Biochemist: The target is the ribosomal processing cysteine protease Prp from a Clostridiaceae bacterium, and the binder is a nanobody. Both are numbered sequentially along the chains shown.
Target sequence: MIEVRVSKWGGVCSLVVEGHAGAAPKGRDIVCAAASALVYALDGTLRAFGAVVEGGLSPGRAVIRCGDNDRVRTAFLVAAVGFAQLQASYPQFVRASFEGLSC
Starting nanobody: EVQLVESGGGLVQTGGSLRLSCTASGSISRFYFMGWYRQVPGTQYELVAGIFRSGGTFYEDSVKGRFTISRDNAKNTLYLQMNSLKPEDTGMYYCAGRDDRYNSESWGQGTQVTVSS

Co-folded model of the target and the binder:
């Protein structure tokens, strides 16, 4: 199970992704690959903005946090929509929750 | 639950300085983010300055170069040094923090800052 939390609180946008889908062996898990692509796209987009990105990536846990502005919020919304669609397609492998963002 | 109490507000002339303090009833190292928030009359709270557990800081554009956020984990205290104060800085200032326990947050009761011309 991949657990995803996307939030905007107190002027900070936050993404936390934890766990493993277990949809297939490592290297063939399309659910884990899709989740990773969303995380990397968000991280890369924020860094392309020149934003200060807090958090880190480690096995089984990704944390991305950034001060809110229009561009940052939009990038987090794209990620949130992506994870909502991933949950809709693979509800047995992905659980996503959202706070302070419209999805 | 960690309680936050602000102090150091008051009346000051334009160009003056104030130092706000926010003392916690427990460890502030539990918060991944702490900030000072200002209520502008007729609007919602605005983040004025914030600090992540890692030490990374954030400042609203209107206060950059004038305000400095800092913390002392040993004293469980968050600070806001406010220099070159302007009448537009007038407002109620709140301290808040959010910890790694999902949806857990603490807010102070506020301290008034009034900047006279």
């Amino acid at each position: 199970m991949i657990e995803v939390r996307v939030s905007k609180w107190g002027g900070v946008c936050s993404l936390v992704v934890e766990g493993h889908a277990g949809a297939a062996p490592k290297g063939r898990d399309i659910v884990c690959a899709a989740a990773s692509a969303l995380v990397y796209a968000l991280d890369g987009t924020l860094r392309a903005f020149g934003a200060v990105v807090e958090g880190g990536l480690s096995p089984g846990r990704a944390v991305i946090r950034c001060g809110d502005n229009d561009r940052v919020r939009t990038a987090f919304l794209v990620a949130a929509v992506g994870f909502a669609q991933l949950q809709a397609s693979y509800p047995q492998f992905v659980r996503a929750s959202f706070e302070g963002l419209s999805c | 639950e960690v309680q936050l109490v602000e102090s150091g507000g008051g009346l000051v002339q334009t160009g003056g300085s104030l130092r706000l303090s926010c003392t916690a009833s427990g460890s502030i190292s539990r918060f991944y983010f702490m900030g000072w928030y200002r209520q502008v009359p007729g609007t919602q709270y605005e983040l004025v300055a914030g600090i992540f557990r890692s030490g990374g800081t954030f400042y609203e554009d209107s206060v950059k170069g004038r305000f400095t956020i800092s913390r002392d984990n040993a004293k469980n205290t968050l600070y806001l040094q406010m220099n070159s104060l302007k009448p537009e800085d007038t407002g109620m200032y709140y301290c808040a923090g959010r910890d790694d326990r999902y949806n857990s947050e603490s807010w102070g009761q506020g301290t008034q800052v009034t900047v006279s011309s």
All the structures and binding outcomes we discuss are computed by a structure prediction model; none has been measured in an assay. The first trial is G56L, in CDR2. In which direction is it predicted to shift affinity for the target?

Structural biologist: Downward, and by a lot. Gly56 sits at the edge of the interface, making only slight contact with the target's Glu54. With Leu56 the model no longer settles on a reliable placement for the nanobody. My inference is that the bulkier side chain is hard to fit where glycine, with none, sat close to the target. The starting design stays the best design so far.

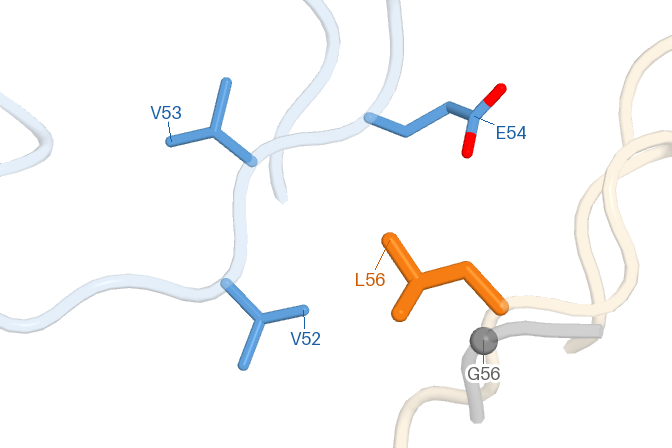
G56L, with the old side chain in gray, the new one in orange and the target's Val52, Val53 and Glu54 in blue. In every panel, a dashed line is a polar contact in that particular model; the description keeps to bonds found in a majority of the models.

Biochemist: Next, three mutations together: Y32T + F33Y in CDR1 and F52H in CDR2. Might this variant be expected to bind the target more poorly?

Structural biologist: Yes, much more poorly. In the best design so far, Tyr32 lies against the target's Arg65, Phe33 against Val12, and Phe52 against Val12 and Glu54. The variant has no trustworthy predicted pose, so its new contacts can't be read. All three changes make the surface smaller or more polar, which probably suits Val12 less well, but the trial can't say which one matters most. The starting design remains the best.

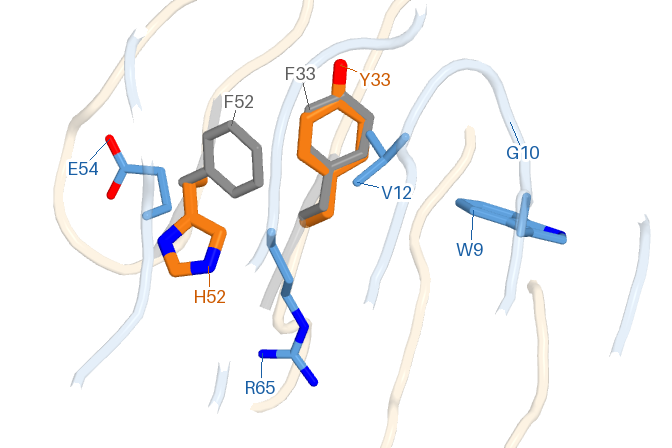
F33Y and F52H, with the variant laid onto the earlier design's pose, near the target's Trp9, Gly10, Val12, Glu54 and Arg65.

Biochemist: Now CDR3: G97F + R98V + E105K. Is that likely to be harmful to binding?

Structural biologist: Yes, very harmful, according to the prediction. Before the change, Arg98 packs against the target's Trp9 and forms a salt bridge with Glu99, Glu105 hydrogen-bonds to Trp9 and packs on it, and Gly97 just grazes Trp9. Afterwards the model can't place the nanobody with confidence. Val98 has no charge to offer Glu99, which may contribute, though the three mutations can't be separated. The best design so far is unchanged.

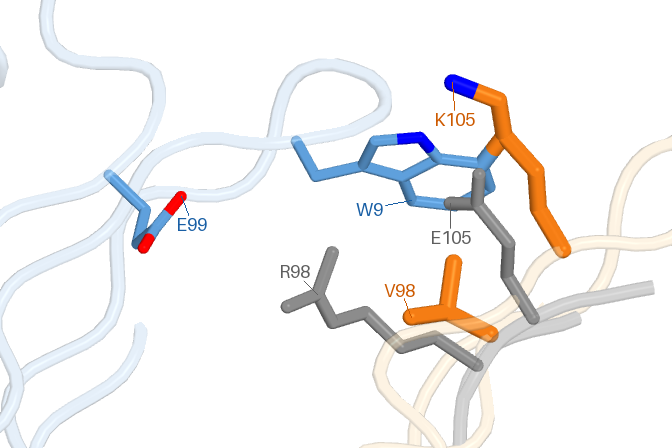
R98V and E105K, shown with the target's Trp9 and Glu99.

Biochemist: Another triple: F52Y in CDR2 with G97S + Y102W in CDR3. Is this variant predicted to improve on the best design so far?

Structural biologist: No, it is predicted to be a large step backward. Phe52 has been packing on Val12 and Glu54 of the target, and Gly97 has been lightly touching Trp9, while Tyr102 has no lasting contact with the target. Again no dependable pose emerges. Tyr52 would bring a polar hydroxyl to a site where phenylalanine meets Val12, but blaming it alone would go beyond the evidence. The variant is not carried forward.

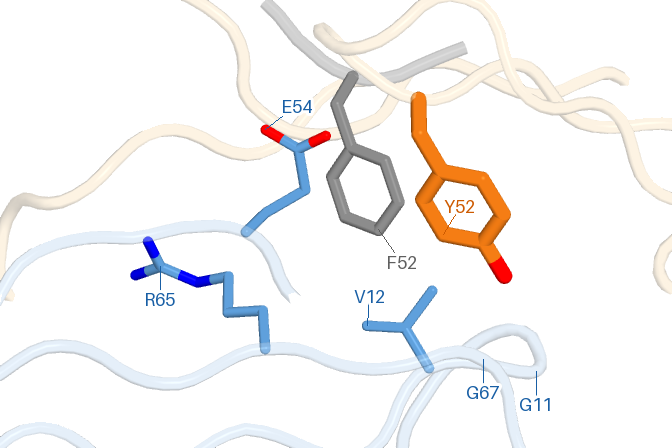
F52Y, shown with the target's Gly11, Val12, Glu54, Arg65 and Gly67.

Biochemist: R98K is a single mutation in CDR3. In what direction, if any, would it move binding to the target?

Structural biologist: No real direction; predicted binding stays about where it was. Arg98 packs on the target's Trp9 and pairs with Glu99. Lys98 still packs on Trp9, but the salt bridge is absent from this model. Lysine keeps the positive charge, which may be why little is lost. A tie doesn't displace the best design so far, so Arg98 stays.

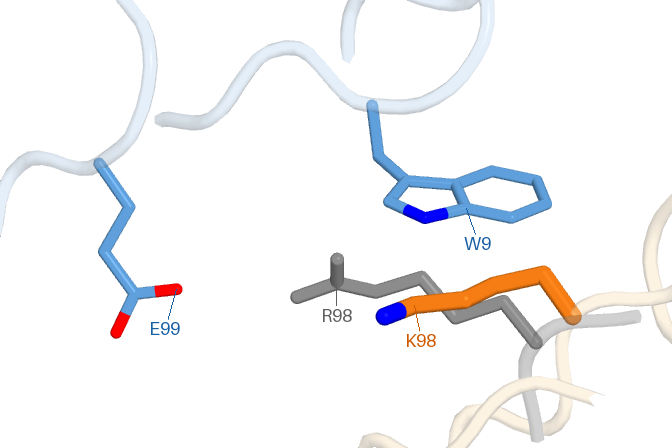
R98K, shown with the target's Trp9 and Glu99.

Biochemist: And E105I, also in CDR3? Does it leave the predicted affinity intact?

Structural biologist: No, affinity is expected to drop. Glu105 both hydrogen-bonds to the target's Trp9 and packs on it. For Ile105 the model gives no reliable pose. Isoleucine's side chain can't form a hydrogen bond, so losing that polar interaction is a reasonable, if partial, explanation. Glu105 is kept.

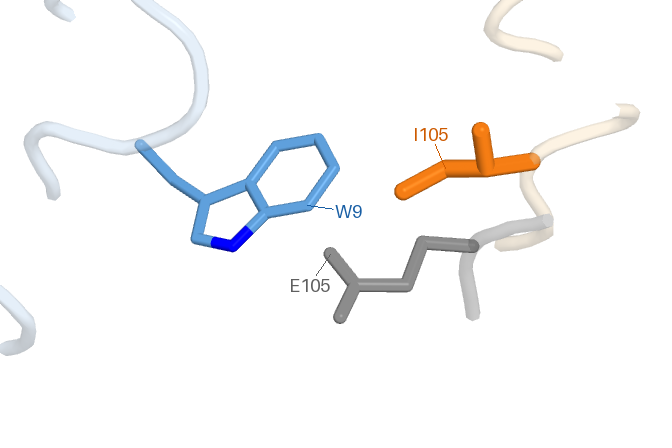
E105I, shown with the target's Trp9.

Biochemist: Y102P is next, in the same loop. Which way is affinity predicted to shift?

Structural biologist: Upward. Y102P becomes the best design so far. The contacts don't explain why: neither Tyr102 nor Pro102 holds a steady contact with the target in this comparison. The one change noted elsewhere looks unfavorable, with Glu105 now near the target's Glu99, two negative charges close together. The gain is best treated as a prediction without a visible cause.

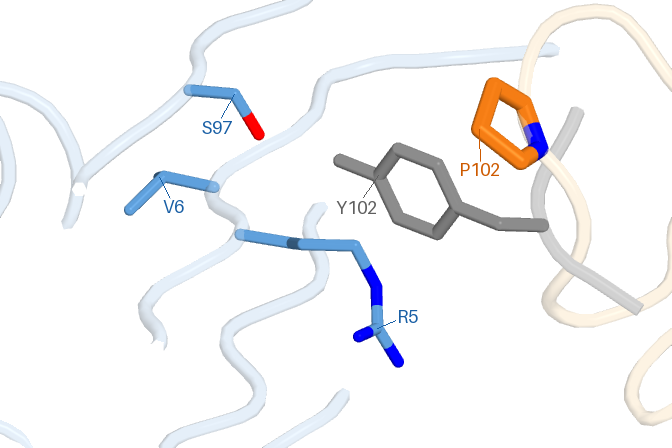
Y102P, shown with the target's Arg5, Val6 and Ser97.

Biochemist: On that design, take Y32W in CDR1 with R98K + D100E in CDR3. Might it be expected to bind more poorly?

Structural biologist: No, about equally well. Tyr32 touches the target's Arg65; Trp32 touches Arg65 and also Val12 and Ser14, as might be expected of a larger aromatic. Glu100 keeps the salt bridge that Asp100 makes with Arg65. Lys98 still packs on Trp9 but loses the pairing with Glu99, while the binder's Phe58 gains contact with Gly67. Gains and losses may offset each other. The Y102P design remains the best.

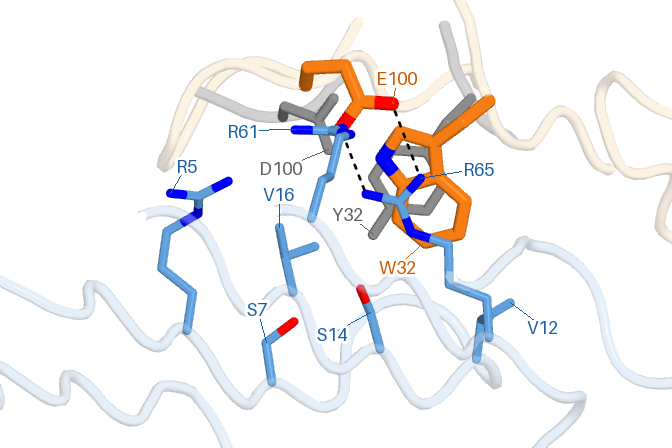
Y32W and D100E, shown with the target's Arg5, Ser7, Val12, Ser14, Val16, Arg61 and Arg65.

Biochemist: Then R98K + S104Y + E105D, all in CDR3. Is the combination likely to be harmful?

Structural biologist: Likely yes. The nanobody shifts on the target. Lys98 leaves its old contacts with Trp9's side chain and Glu99, hydrogen-bonding instead to Trp9's backbone and packing on Gly10 and Val12. Asp105 keeps the hydrogen bond to Trp9 but not the packing, perhaps because it is shorter than glutamate. Position 104 has no steady target contact before or after. Phe58 gains Gly67, but the binder's Trp107 loses Trp9. No single mutation can be held responsible, and the best design so far stands.

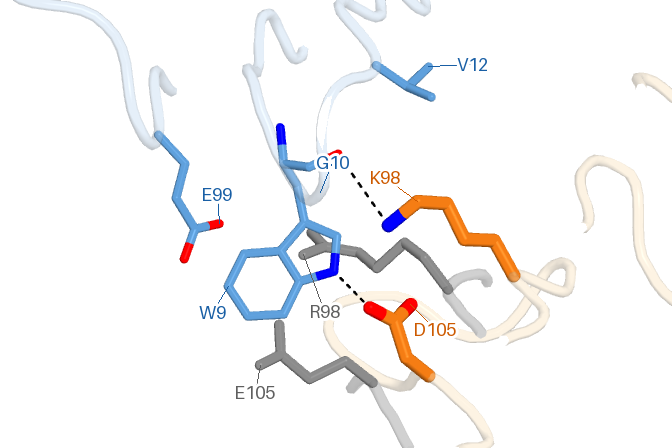
R98K and E105D, shown with the target's Trp9, Gly10, Val12 and Glu99.

Biochemist: What about R98K by itself, now in the design that carries Y102P? Is it predicted to be an improvement?

Structural biologist: No, roughly equal. This time Lys98 reproduces both of Arg98's contacts, packing on the target's Trp9 and bridging to Glu99. That fits a swap that preserves the positive charge. It also suggests that R98K alone doesn't account for the previous trial's drop. Arg98 remains in the best design so far.

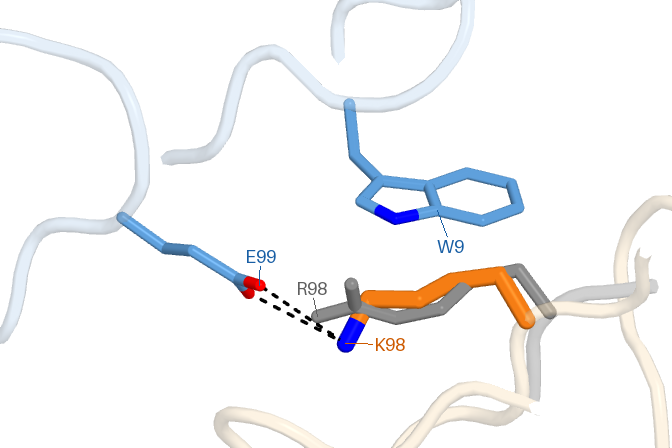
R98K in the design carrying Y102P, shown with the target's Trp9 and Glu99.

Biochemist: Y32W + D100E return, this time with N103R in CDR3. In what direction would the trio move binding?

Structural biologist: Upward, by the prediction, and the trio is carried forward. Trp32 packs on the target's Val12 as well as Arg65, and Glu100 maintains the salt bridge to Arg65. Asn103 had only brushed Glu99; Arg103 forms a salt bridge with it, opposite charges that should attract. Arg98 gives up its own bridge to Glu99, while Glu105 is no longer crowding that residue. Ser54's backbone also hydrogen-bonds to Glu54, and Phe58 packs on Gly67. Phe52 trades Val12 for Val52. The credit belongs to the three together.

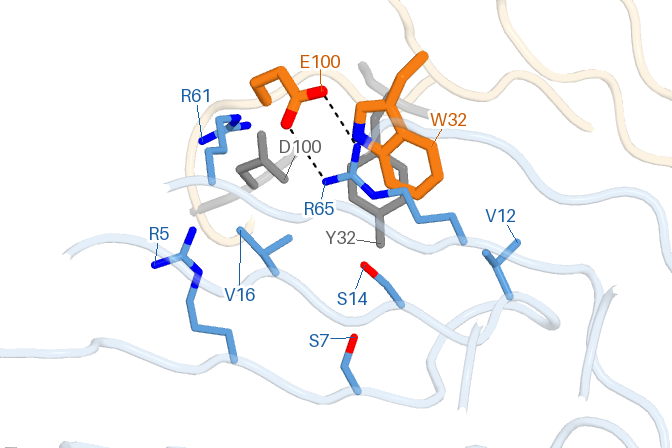
Y32W and D100E, shown with the target's Arg5, Ser7, Val12, Ser14, Val16, Arg61 and Arg65.

Biochemist: F33I, in CDR1, is tried on that new best. Does it leave affinity intact?

Structural biologist: No, a drop is predicted. Phe33 packs on the target's Val12, and Ile33 does too, while adding Trp9. Phe52 and Phe58 also reach Val12, and Arg98 regains Glu99. Against that, Arg98 loses a hydrogen bond to Trp9's backbone, and Ser54's backbone loses its bond to Glu54. This mixed picture doesn't clearly explain the result. Phe33 is retained.

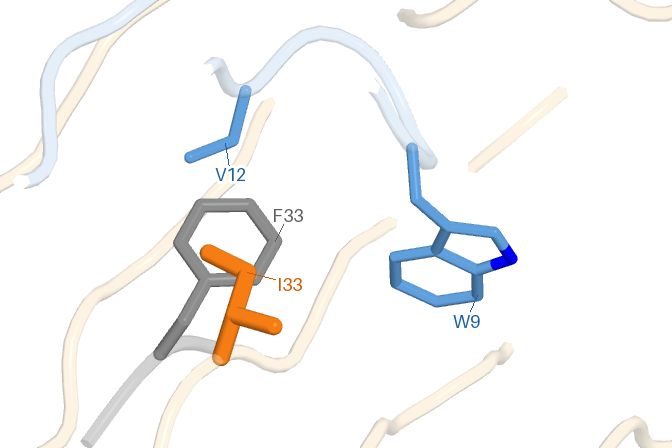
F33I, shown with the target's Trp9 and Val12.

Biochemist: F58L lies in CDR2. Which way does predicted affinity go?

Structural biologist: Up, making this the best design so far. Leu58 keeps Phe58's contact with the target's Gly67, so a smaller hydrophobic side chain seems sufficient there. Around it, Trp32 reaches Ser14, Phe52 returns to Val12 while leaving Val52, Arg65 and Cys66, and Arg98 pairs with Glu99 again. Those rearrangements may contribute to the gain.

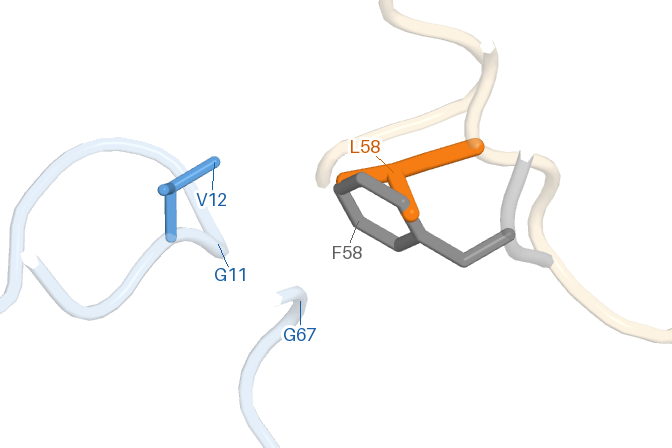
F58L, shown with the target's Gly11, Val12 and Gly67.

Biochemist: Now W32E, in CDR1. Might poorer binding be expected?

Structural biologist: Yes, much poorer. Trp32 packs on the target's Val12, Ser14 and Arg65. Glu32 makes a salt bridge with Arg65 instead, but Glu100 loses the one it had, so the charge pairing is moved rather than added. Glu105 also loses both its hydrogen bond to Trp9 and its packing there, and the binder's Arg101 comes near Arg61, like charge to like. Phe33 gains Trp9 and Arg103 gains Glu99, evidently not enough to compensate. Trp32 stays.

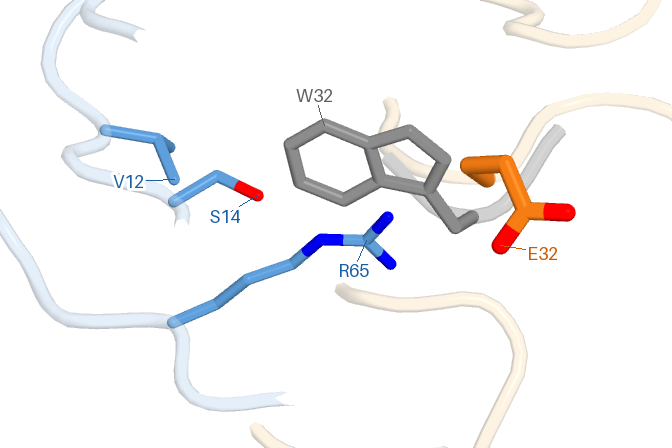
W32E, shown with the target's Val12, Ser14 and Arg65.

Biochemist: W32D puts the shorter acid at the same position. Is it likely to be harmful?

Structural biologist: Yes, again by a wide margin in the prediction. Asp32 packs on and bridges to the target's Arg65, but the contacts with Val12 and Ser14 are gone. Glu100 loses Arg65 and Glu105 loses Trp9, as with W32E. Arg103 pairs with Glu99 yet sits near Arg5, another positive charge. An acid probably can't replace the broad aromatic surface here. The best design so far is unchanged.

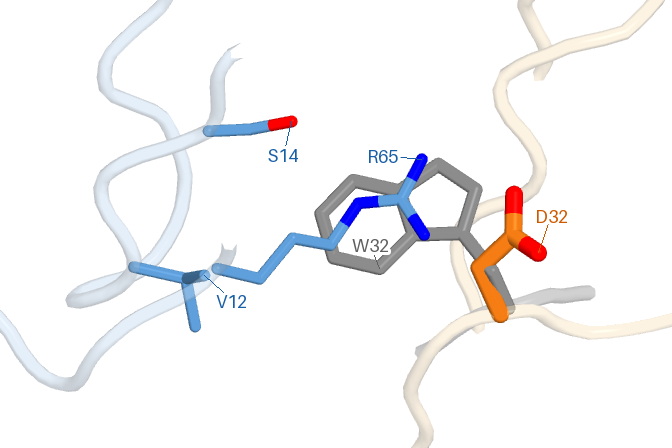
W32D, shown with the target's Val12, Ser14 and Arg65.

Biochemist: Back to CDR3 for E105L. Is it predicted to improve on the best design so far?

Structural biologist: No, a step backward. Leu105 still packs on the target's Trp9, and the crowding of negative charges with Glu99 is relieved, but Glu105's hydrogen bond to Trp9 is lost, since leucine's side chain can't make one. Trp107 also leaves Trp9, Trp32 leaves Ser14, and Arg98 exchanges its Glu99 bridge for a hydrogen bond to Trp9's backbone. New salt bridges from Arg103 to Glu99 and from Glu100 to Arg61 don't rescue the prediction. Glu105 stays.

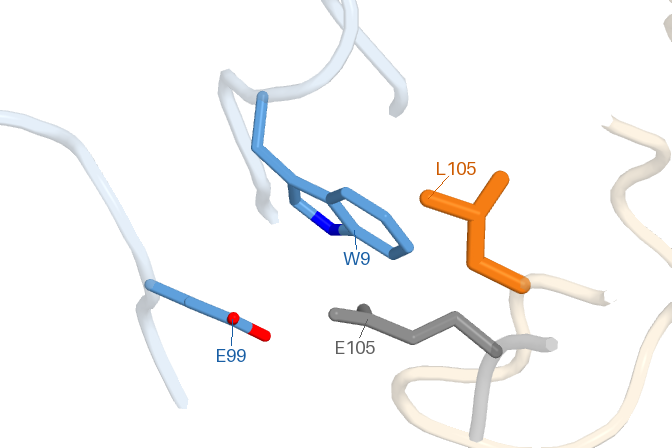
E105L, shown with the target's Trp9 and Glu99.

Biochemist: E100D reverses one earlier CDR3 change. In what direction would it move binding?

Structural biologist: None to speak of; binding is expected to stay put. Asp100 makes the same salt bridge with the target's Arg65 as Glu100. Both side chains carry a negative charge, and the difference in length appears to matter little. Glu100 remains in the best design so far.

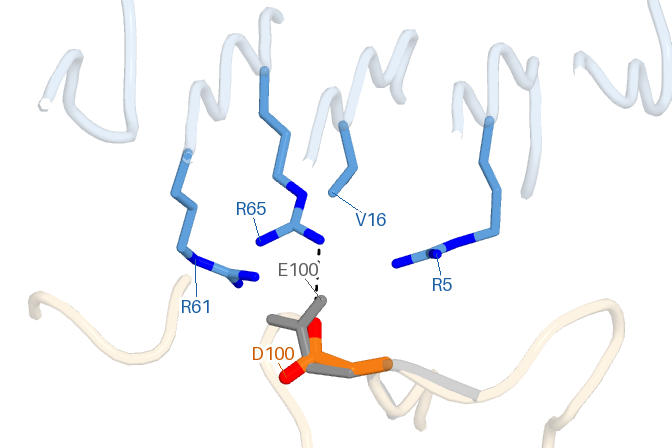
E100D, shown with the target's Arg5, Val16, Arg61 and Arg65.

Biochemist: And S54N + G56P in CDR2, with E105D in CDR3? Does affinity survive that?

Structural biologist: No, a large drop is predicted. Ser54 hydrogen-bonds to the target's Glu54, whereas Asn54 only packs on it. Pro56 lightly touches Val52 rather than Glu54. Asp105 loses the hydrogen bond to Trp9 and most of the contact, which its shorter side chain might explain. The three effects can't be untangled, and the variant is not carried forward.

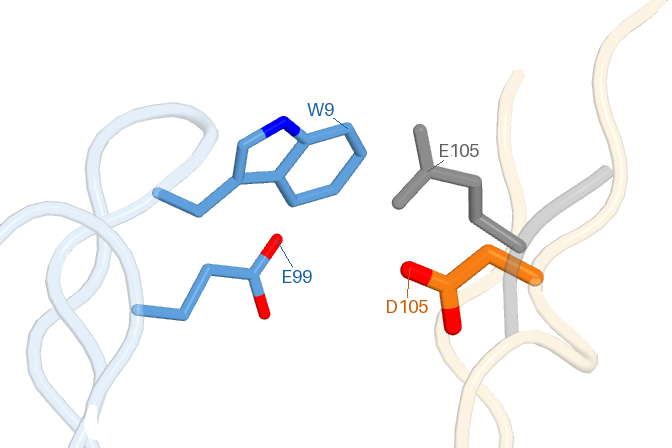
E105D, shown with the target's Trp9 and Glu99.

Biochemist: So which design stands as the overall best?

Structural biologist: The one that arrived with F58L. It differs from the start by Y32W + F58L + D100E + Y102P + N103R, and its predicted binding is far better than the starting design's.
Final nanobody: EVQLVESGGGLVQTGGSLRLSCTASGSISRFWFMGWYRQVPGTQYELVAGIFRSGGTLYEDSVKGRFTISRDNAKNTLYLQMNSLKPEDTGMYYCAGRDERPRSESWGQGTQVTVSS

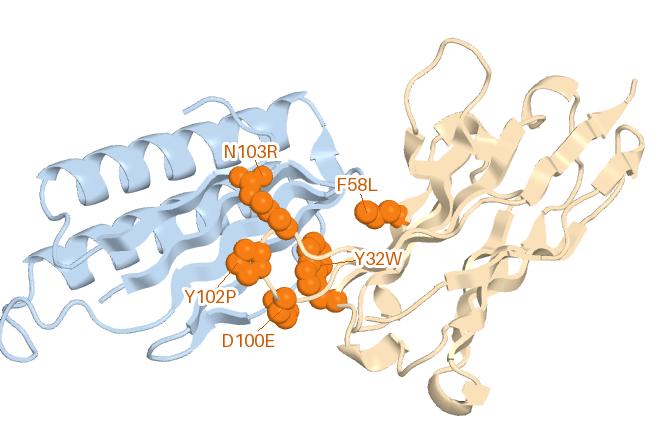
The whole final complex, with the target in pale blue, the binder in pale orange and the side chains that differ from the start as orange spheres.

Biochemist: What, then, does this target want from a binder?

Structural biologist: The predictions favor an aromatic, hydrophobic face toward the target's Val12. At position 32, tryptophan serves well and acids do badly, even when they pair with Arg65; its advantage over tyrosine was never isolated. Phenylalanine is favored over isoleucine at 33, and Phe52 is worth keeping, though its replacements were tested only in groups. At 58, leucine is preferred to phenylalanine beside Gly67.

Charges need to match their partners. Position 100 wants an acid for Arg65, and aspartate or glutamate will do. Position 98 wants a positive charge near Trp9 and Glu99, and arginine or lysine will do. Arg103 offers Glu99 another partner, but its benefit came alongside other mutations.

Glu105 deserves protection: it hydrogen-bonds to Trp9 and packs on it, and isoleucine and leucine are each predicted to weaken binding. Aspartate appeared only in losing combinations, so it is suspect rather than condemned. Keep Gly56 small, since leucine alone is predicted to be very costly, and leave Ser54 by Glu54 unless a single mutation argues otherwise. Proline at 102 is favored over tyrosine, for reasons the contacts don't show. Finally, the framework residues Tyr37, Leu47 and Trp107 meet Gly10, Gly11 and Trp9; they were never varied, so the cautious choice is to preserve them.